Engineer: The target, an Hpt domain-containing protein from Chitinibacteraceae, is: MTTTSDLTAELQQELHDIERMFAELTQAVGMDMQDELLALFFPTQDECLNGLEQAISENNVEQIVGFAHKLKGAAGQLGGTRMATHCKRIEMAVKLKDMPTVMTEFAALQLLGQKISEQLRVV

The starting nanobody is: QVQLQESGGGLVQPGGSLRLSCAASGSTFGILFRGWYRQAPGKQRELVAAIGKTGRLFYADSVKGRFTISRDNAKNTVYLQMNSLKPEDTAVYYCTARLWSGFAQYWGQGTQVTVSS

Backbone model:
């Protein structure tokens, strides 16, 4: 189980990587697009996390794979490697019918997504 | 997947005004920003103005106070109002859109703006 201390380190590393992606994109494009990226990312994260929660409760394999795959792509584009890894593990575990792993990884993903939202979402 | 079409270019005297339009068609979901670049003969393409998905505005220093970018989301169209035009504004103006997916950038075919006596 990830402890509170382990999650804090994971969150800090994830935020660092996301901020580095913003800086790299700003340099490549010539303008800061952080707000625009987050305005697209957070609705996708909300849809996928809510969809995963529902699909897991229904044991709907197709929907679990679909939402995990979607969030994996969106998080990866943002530089959110740890979120993307949790999503990949969910995809792989559900195809093996390893529901304990699906639930463990979803809990970690959900908490990481919540903490990222608290740090980056603009009110 | 996104098609961009400029209009509104032309010949104008120094001090005059032009309004460029850029209509977008195709899949426009996930556009991070839309804007205008320009390229004068023998020069590199340069950013003129951009508007982000959130409504944030960006202007090159050389056009601040003279050019205004705006959008009409219902018409999927971005406008560039160019006032107090100078000969150095002469260029081909390209509209552009940058997507979130793969950070792909799309360009229109360009419209000529010529500022001359």
């Amino acid at each position: 189980m990830t402890t509170t201390s382990d999650l804090t380190a994971e969150l800090q590393q994830e935020l660092h990587d996301i901020e580095r992606m913003f800086a790299e994109l700003t340099q490549a494009v010539g303008m800061d697009m952080q707000d625009e990226l987050l305005a697209l990312f957070f609705p996708t994260q909300d849809e996928c996390l809510n969809g995963l929660e529902q699909a897991i409760s229904e044991n709907n394999v197709e929907q679990i794979v679909g939402f995990a795959h979607k969030l994996k792509g969106a998080a990866g584009q943002l530089g959110g490697t740890r979120m993307a890894t949790h999503c990949k593990r969910i995809e792989m575990a559900v195809k093996l019918k390893d529901m304990p792993t699906v639930m463990t990884e979803f809990a970690a993903l959900q908490l990481l997504g919540q903490k990222i939202s608290e740090q980056l979402r603009v009110v | 997947q996104v098609q961009l079409q400029e209009s509104g270019g032309g010949l104008v005297q120094p001090g005059g005004s032009l309004r460029l339009s850029c209509a977008a068609s195709g899949s426009t979901f996930g556009i991070l920003f839309r804007g205008w670049y320009r390229q004068a003969p023998g020069k590199q393409r340069e950013l003129v103005a951009a508007i982000g998905k959130t409504g944030r505005l960006f202007y090159a220093d050389s056009v601040k106070g003279r050019f205004t970018i705006s959008r009409d989301n219902a018409k999927n169209t971005v406008y560039l109002q160019m006032n107090s035009l100078k000969p150095e504004d002469t260029a081909v103006y390209y509209c552009t859109a940058r997507l979130w997916s793969g950070f792909a950038q799309y360009w229109g075919q360009g419209t000529q703006v010529t500022v001359s006596s």

Where do they meet?

Analyst: At a largely hydrophobic patch on the target's helices, including Leu25, Val29, Leu37, Leu40 and Gln77, and at the loop from Gly30 to Met33, beside acidic Asp35 and Glu36. Numbering is sequential along each chain, with no antibody scheme. All structures and outcomes here are computed predictions of the interface, not measurements.

Engineer: What does the binder swap p.Gly52Val do, in CDR2?

Analyst: Gly52 only grazes the target's Glu36. The mutant fares about the same, so the parent sequence stays. Valine reaches the target's Met33 and Glu36, but binder Leu32 and Lys53 lose contacts, which may cancel the gain.

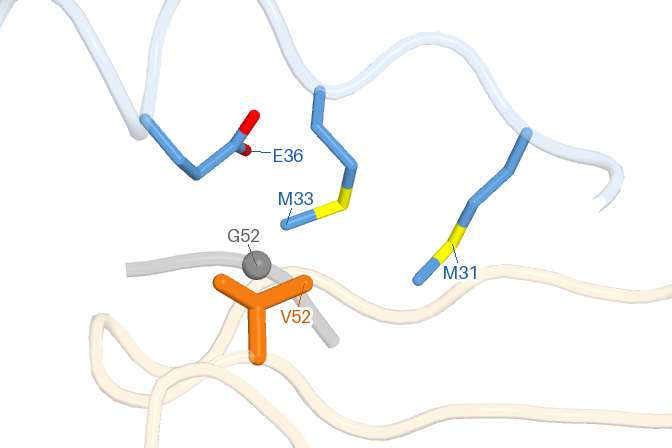
The swap p.Gly52Val near target Met31, Met33 and Glu36, with the old side chain gray, the new one orange and target residues blue. Only one of the repeated predictions is pictured each time, with dashes for its possible hydrogen bonds; the description keeps to bonds found in a majority of the models.

Engineer: And p.Leu32Trp, in CDR1?

Analyst: Leu32 rests against the target's Met33, Glu36, Leu37 and Leu40. This mutant is predicted to bind more tightly and becomes the parent sequence. Tryptophan gives up Glu36 but adds Leu25 and Val29, so its broad ring probably covers the hydrophobic patch better.

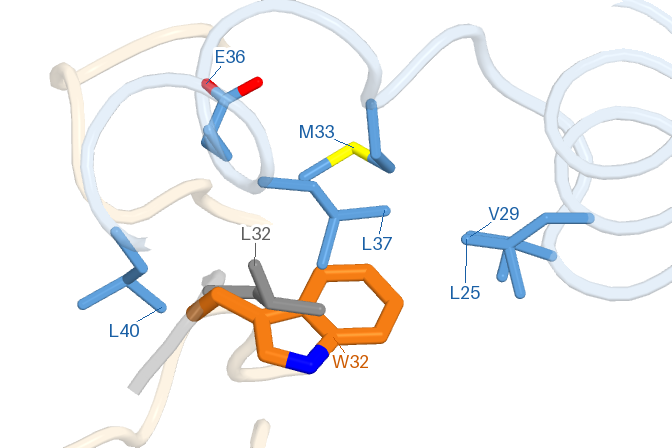
The swap p.Leu32Trp among target Leu25, Val29, Met33, Glu36, Leu37 and Leu40.

Engineer: What about p.Phe58Tyr?

Analyst: Phe58, in CDR2, lies against the target's Met31. The modelled interface deteriorates, and the swap is dropped. No reliable binding arrangement emerges, so contacts cannot explain why one hydroxyl matters in this background.

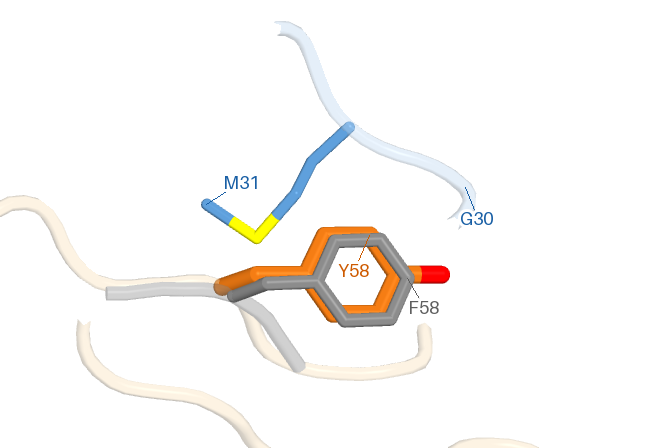
The swap p.Phe58Tyr beside target Gly30 and Met31.

Engineer: How does p.Trp32Leu + p.Arg56Asn fare?

Analyst: Trp32 spans the hydrophobic patch, while Arg56 in CDR2 hydrogen-bonds to the backbone of target Asp32. By the model, the mutant is far less likely to bind, and it has no dependable placement. Losing the large ring may contribute, but this pair cannot separate the two effects.

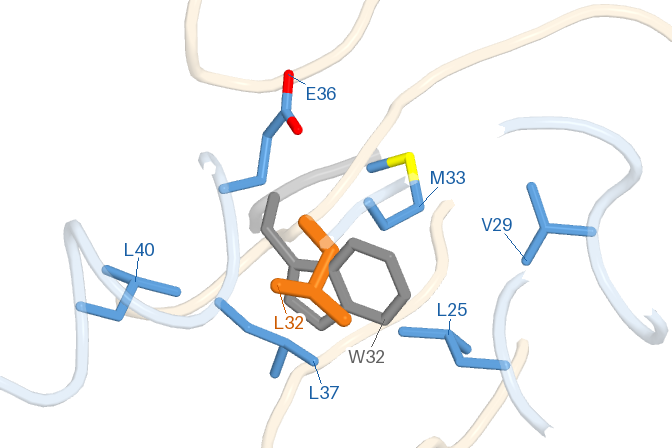
The swap p.Trp32Leu with target Leu25, Val29, Met33, Leu37 and Leu40.

Engineer: Take p.Thr54Arg + p.Arg56Lys + p.Phe103Tyr.

Analyst: Thr54 hydrogen-bonds to the target's Glu36, Arg56 holds its Asp32 backbone, and Phe103 in CDR3 meets its Met21, Leu37 and Gln77. Predicted binding is much weaker, with the complex left uncertain. Three contact positions change together, so none can be singled out.

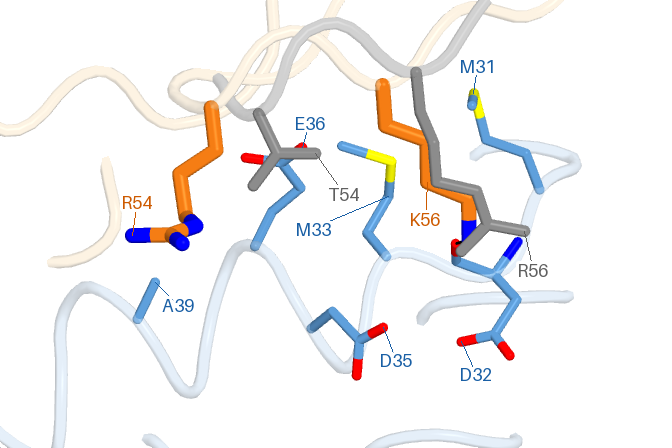
The swaps p.Thr54Arg and p.Arg56Lys near target Asp32, Asp35 and Glu36.

Engineer: What happens with p.Gly52Thr?

Analyst: Gly52 now brushes the target's Met33 and Glu36. The modelled interface deteriorates sharply, leaving no trustworthy arrangement. Similarly sized valine is tolerated in the starting design, so bulk alone is a poor explanation. The hydroxyl or the presence of binder Trp32 could matter.

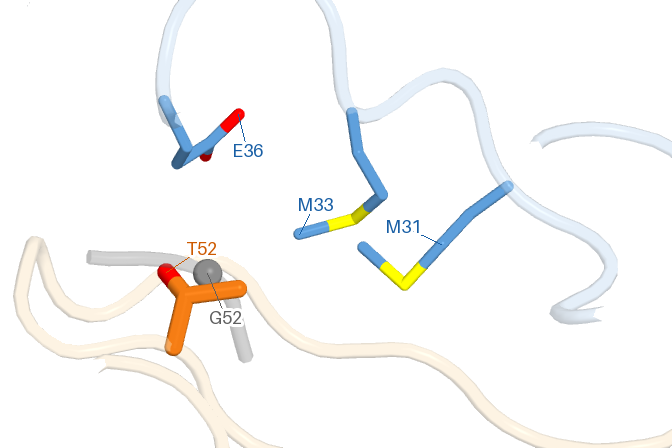
The swap p.Gly52Thr near target Met31, Met33 and Glu36.

Engineer: And p.Gly52Tyr + p.Gly55Asn + p.Ser101Gly?

Analyst: Gly52 has those same light contacts, Gly55 has no stable one, and Ser101 in CDR3 skims the target's Gln77. Binding becomes far less likely in the model, which cannot place the nanobody with confidence. Replacing two glycines might distort CDR2, though no swap is isolated.

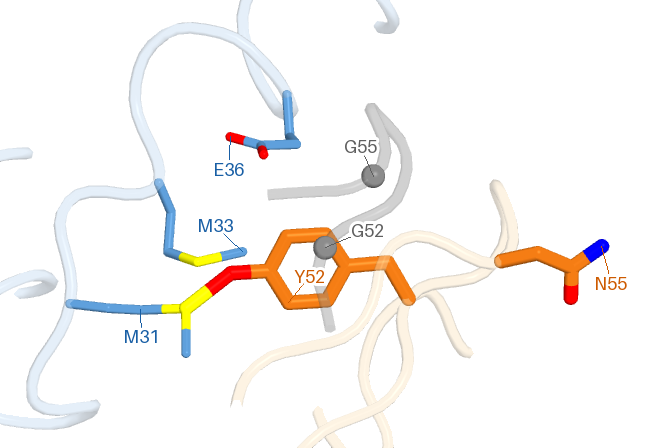
The swaps p.Gly52Tyr and p.Gly55Asn with target Met31, Met33 and Glu36.

Engineer: What comes of p.Lys53Arg + p.Leu99Val?

Analyst: Lys53 in CDR2 lies along the target's Glu36 and Leu40, while Leu99 in CDR3 makes no lasting contact. Tighter binding is predicted, and both swaps enter the parent sequence. Arginine keeps the same partners and valine still has none, so the contacts explain neither the gain nor which swap supplies it.

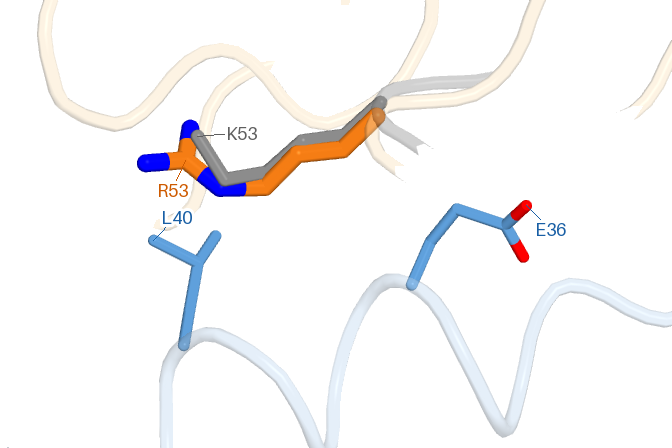
The swap p.Lys53Arg beside target Glu36 and Leu40.

Engineer: What does p.Trp32Leu do by itself?

Analyst: Trp32 still covers the target's Leu25, Val29, Met33, Leu37 and Leu40. The mutant is predicted to bind more weakly, so tryptophan stays. Leucine regains Glu36 but loses Leu25 and Val29. Gains elsewhere, including a salt bridge from binder Arg56 to target Asp35, apparently cannot replace the ring's coverage.

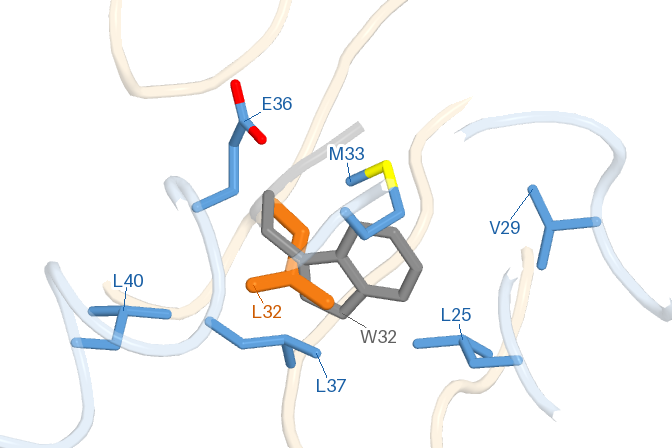
The swap p.Trp32Leu among target Leu25, Val29, Met33, Glu36, Leu37 and Leu40.

Engineer: How about p.Phe29Gln + p.Phe103Ser?

Analyst: Phe29 in CDR1 just reaches the target's Leu40, and Phe103 sits against its Met21, Leu37 and Gln77. The model finds this mutant much less likely to bind and gives no firm complex. Trading two aromatic rings for polar groups plausibly sacrifices hydrophobic burial, but their shares are unknown.

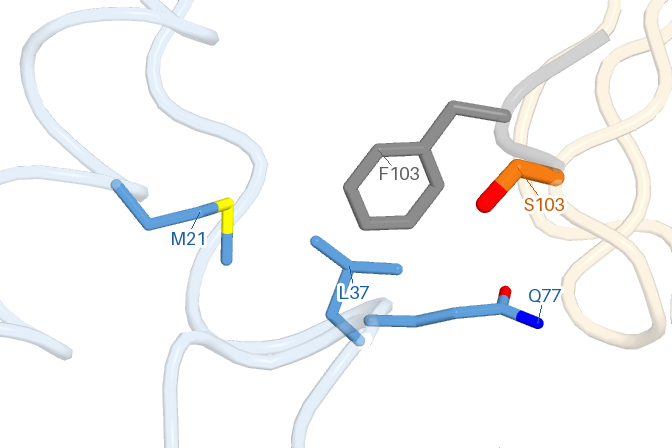
The swap p.Phe103Ser with target Met21, Leu37 and Gln77.

Engineer: Consider p.Trp32Leu + p.Trp100Phe + p.Phe103Leu.

Analyst: Trp32 and Phe103 have the contacts already described. Trp100 in CDR3 touches the target's Leu37, Leu40, Phe41, Ala74, Gln77 and Leu78, with a backbone hydrogen bond to Gln77. The modelled interface deteriorates, and the parent sequence stands. Binder Phe100 keeps only Leu37, Leu40 and Gln77, without that bond, Leu103 shifts to target Leu25, and Leu32 again covers less. Smaller side chains seem to underfill the site, though p.Trp32Leu is unfavorable even alone.

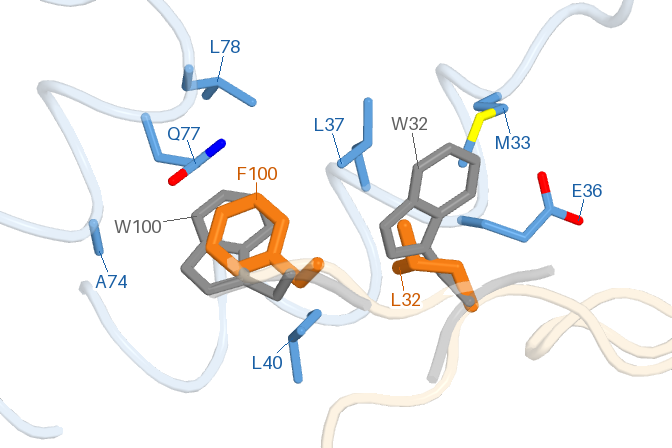
The swaps p.Trp32Leu and p.Trp100Phe near target Met33, Leu37, Leu40, Ala74, Gln77 and Leu78.

Engineer: And p.Arg98Leu?

Analyst: Arg98 in CDR3 leans on the target's Val29. Much weaker binding is predicted, with no convincing placement. Leucine would seem to suit valine, so that contact does not explain it. Arginine's reach or charge may help organize the binder's loop.

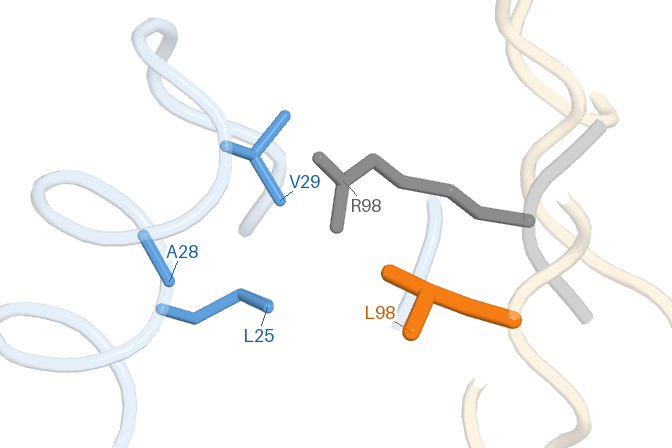
The swap p.Arg98Leu near target Leu25, Ala28 and Val29.

Engineer: What about p.Arg56Asn alone?

Analyst: Arg56 bonds to the target's Asp32 backbone and, in this parent sequence, forms a salt bridge with its Glu36. The modelled interface improves, and the swap is carried forward. Asparagine loses the salt bridge, keeps the backbone bond and adds contact with target Met31. A short amide may fit this loop more neatly. Its earlier pairing with p.Trp32Leu, in another background, gives no hint of this benefit.

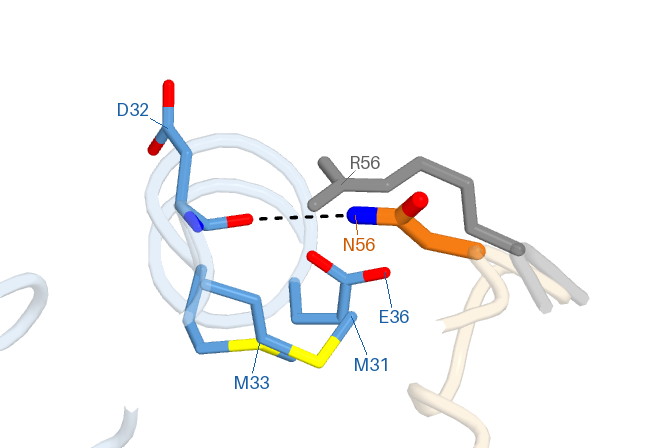
The swap p.Arg56Asn with target Met31, Asp32, Met33 and Glu36.

Engineer: How does p.Phe33Met + p.Phe58Tyr turn out?

Analyst: Binder Phe33, in CDR1, contacts the target's Val29, Met31 and Met33, and Phe58 also meets Met31. The mutant is predicted to bind more weakly and is set aside. The new methionine touches only target Met33, while Tyr58 keeps Met31. Binder Asn56 leaves Met31 and Asp32 to bond with Glu36. A looser hold on the target's loop is a plausible cause, though either swap could contribute.

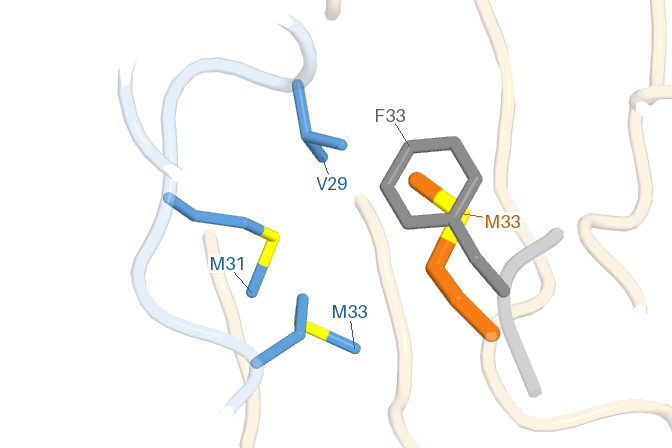
The swap p.Phe33Met beside target Val29, Met31 and Met33.

Engineer: And p.Phe29Tyr + p.Phe58Tyr + p.Ser101Glu?

Analyst: Phe29 has no consistent contact here, Phe58 rests on the target's Met31, and Ser101 grazes its Gln77. By the model, this mutant is more likely to bind, and it becomes the parent sequence. Tyr29 picks up target Leu40, while Tyr58 and Glu101 keep their predecessors' contacts. The added contact may help, but no single swap can be credited.

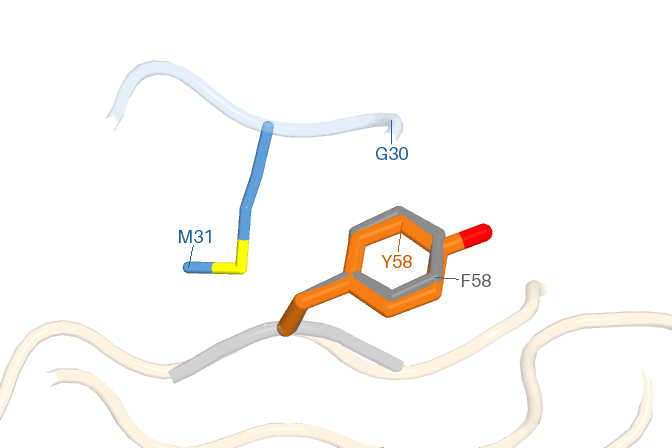
The swap p.Phe58Tyr beside target Gly30 and Met31.

Engineer: What does p.Tyr58Phe do?

Analyst: Tyr58 sits against the target's Met31. Predicted binding is essentially unchanged, so tyrosine stays. Phenylalanine makes the same contact. The preceding gain therefore probably comes from binder position 29, 101 or both, and tyrosine's earlier penalty seems to depend on background.

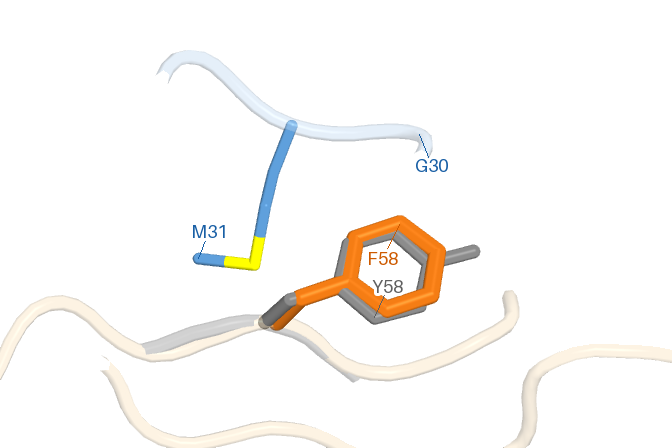
The swap p.Tyr58Phe beside target Gly30 and Met31.

Engineer: Which design is best overall?

Analyst: The one carrying p.Phe29Tyr + p.Leu32Trp + p.Lys53Arg + p.Arg56Asn + p.Phe58Tyr + p.Leu99Val + p.Ser101Glu. It is predicted to bind far more tightly than the start, with a confidently modelled interface.

Its sequence is: QVQLQESGGGLVQPGGSLRLSCAASGSTYGIWFRGWYRQAPGKQRELVAAIGRTGNLYYADSVKGRFTISRDNAKNTVYLQMNSLKPEDTAVYYCTARVWEGFAQYWGQGTQVTVSS

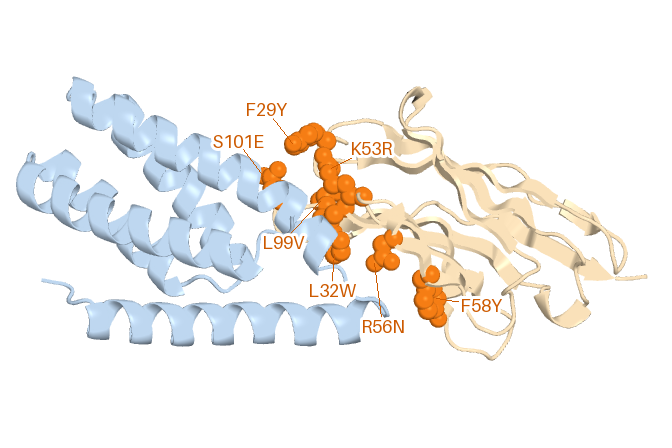
The final complex, with the target pale blue, the binder pale orange and side chains that differ from the start as orange spheres.

Engineer: So what does this target want from a binder?

Analyst: The predictions favor large aromatics over its hydrophobic patch. The clearest case is binder Trp32, reaching target Leu25 and Val29. Binder Trp100 and Phe103 share target Leu37 and, with Gly102, make backbone hydrogen bonds to Gln77, although their support comes only from combined swaps.

At the target's loop, they favor binder Phe33 against the methionines, either phenylalanine or tyrosine at 58 in the final background, and a short polar Asn56 bonding to the Asp32 backbone. Binder Thr54 bonds to target Glu36, while Arg53 and Tyr29 meet target Leu40, with their individual worth unresolved.

They argue against shrinking the central aromatics, replacing binder Arg98 with leucine, or putting threonine at binder position 52. Nor do they reward salt bridges for their own sake: near this acidic edge, a close fit appears to matter more.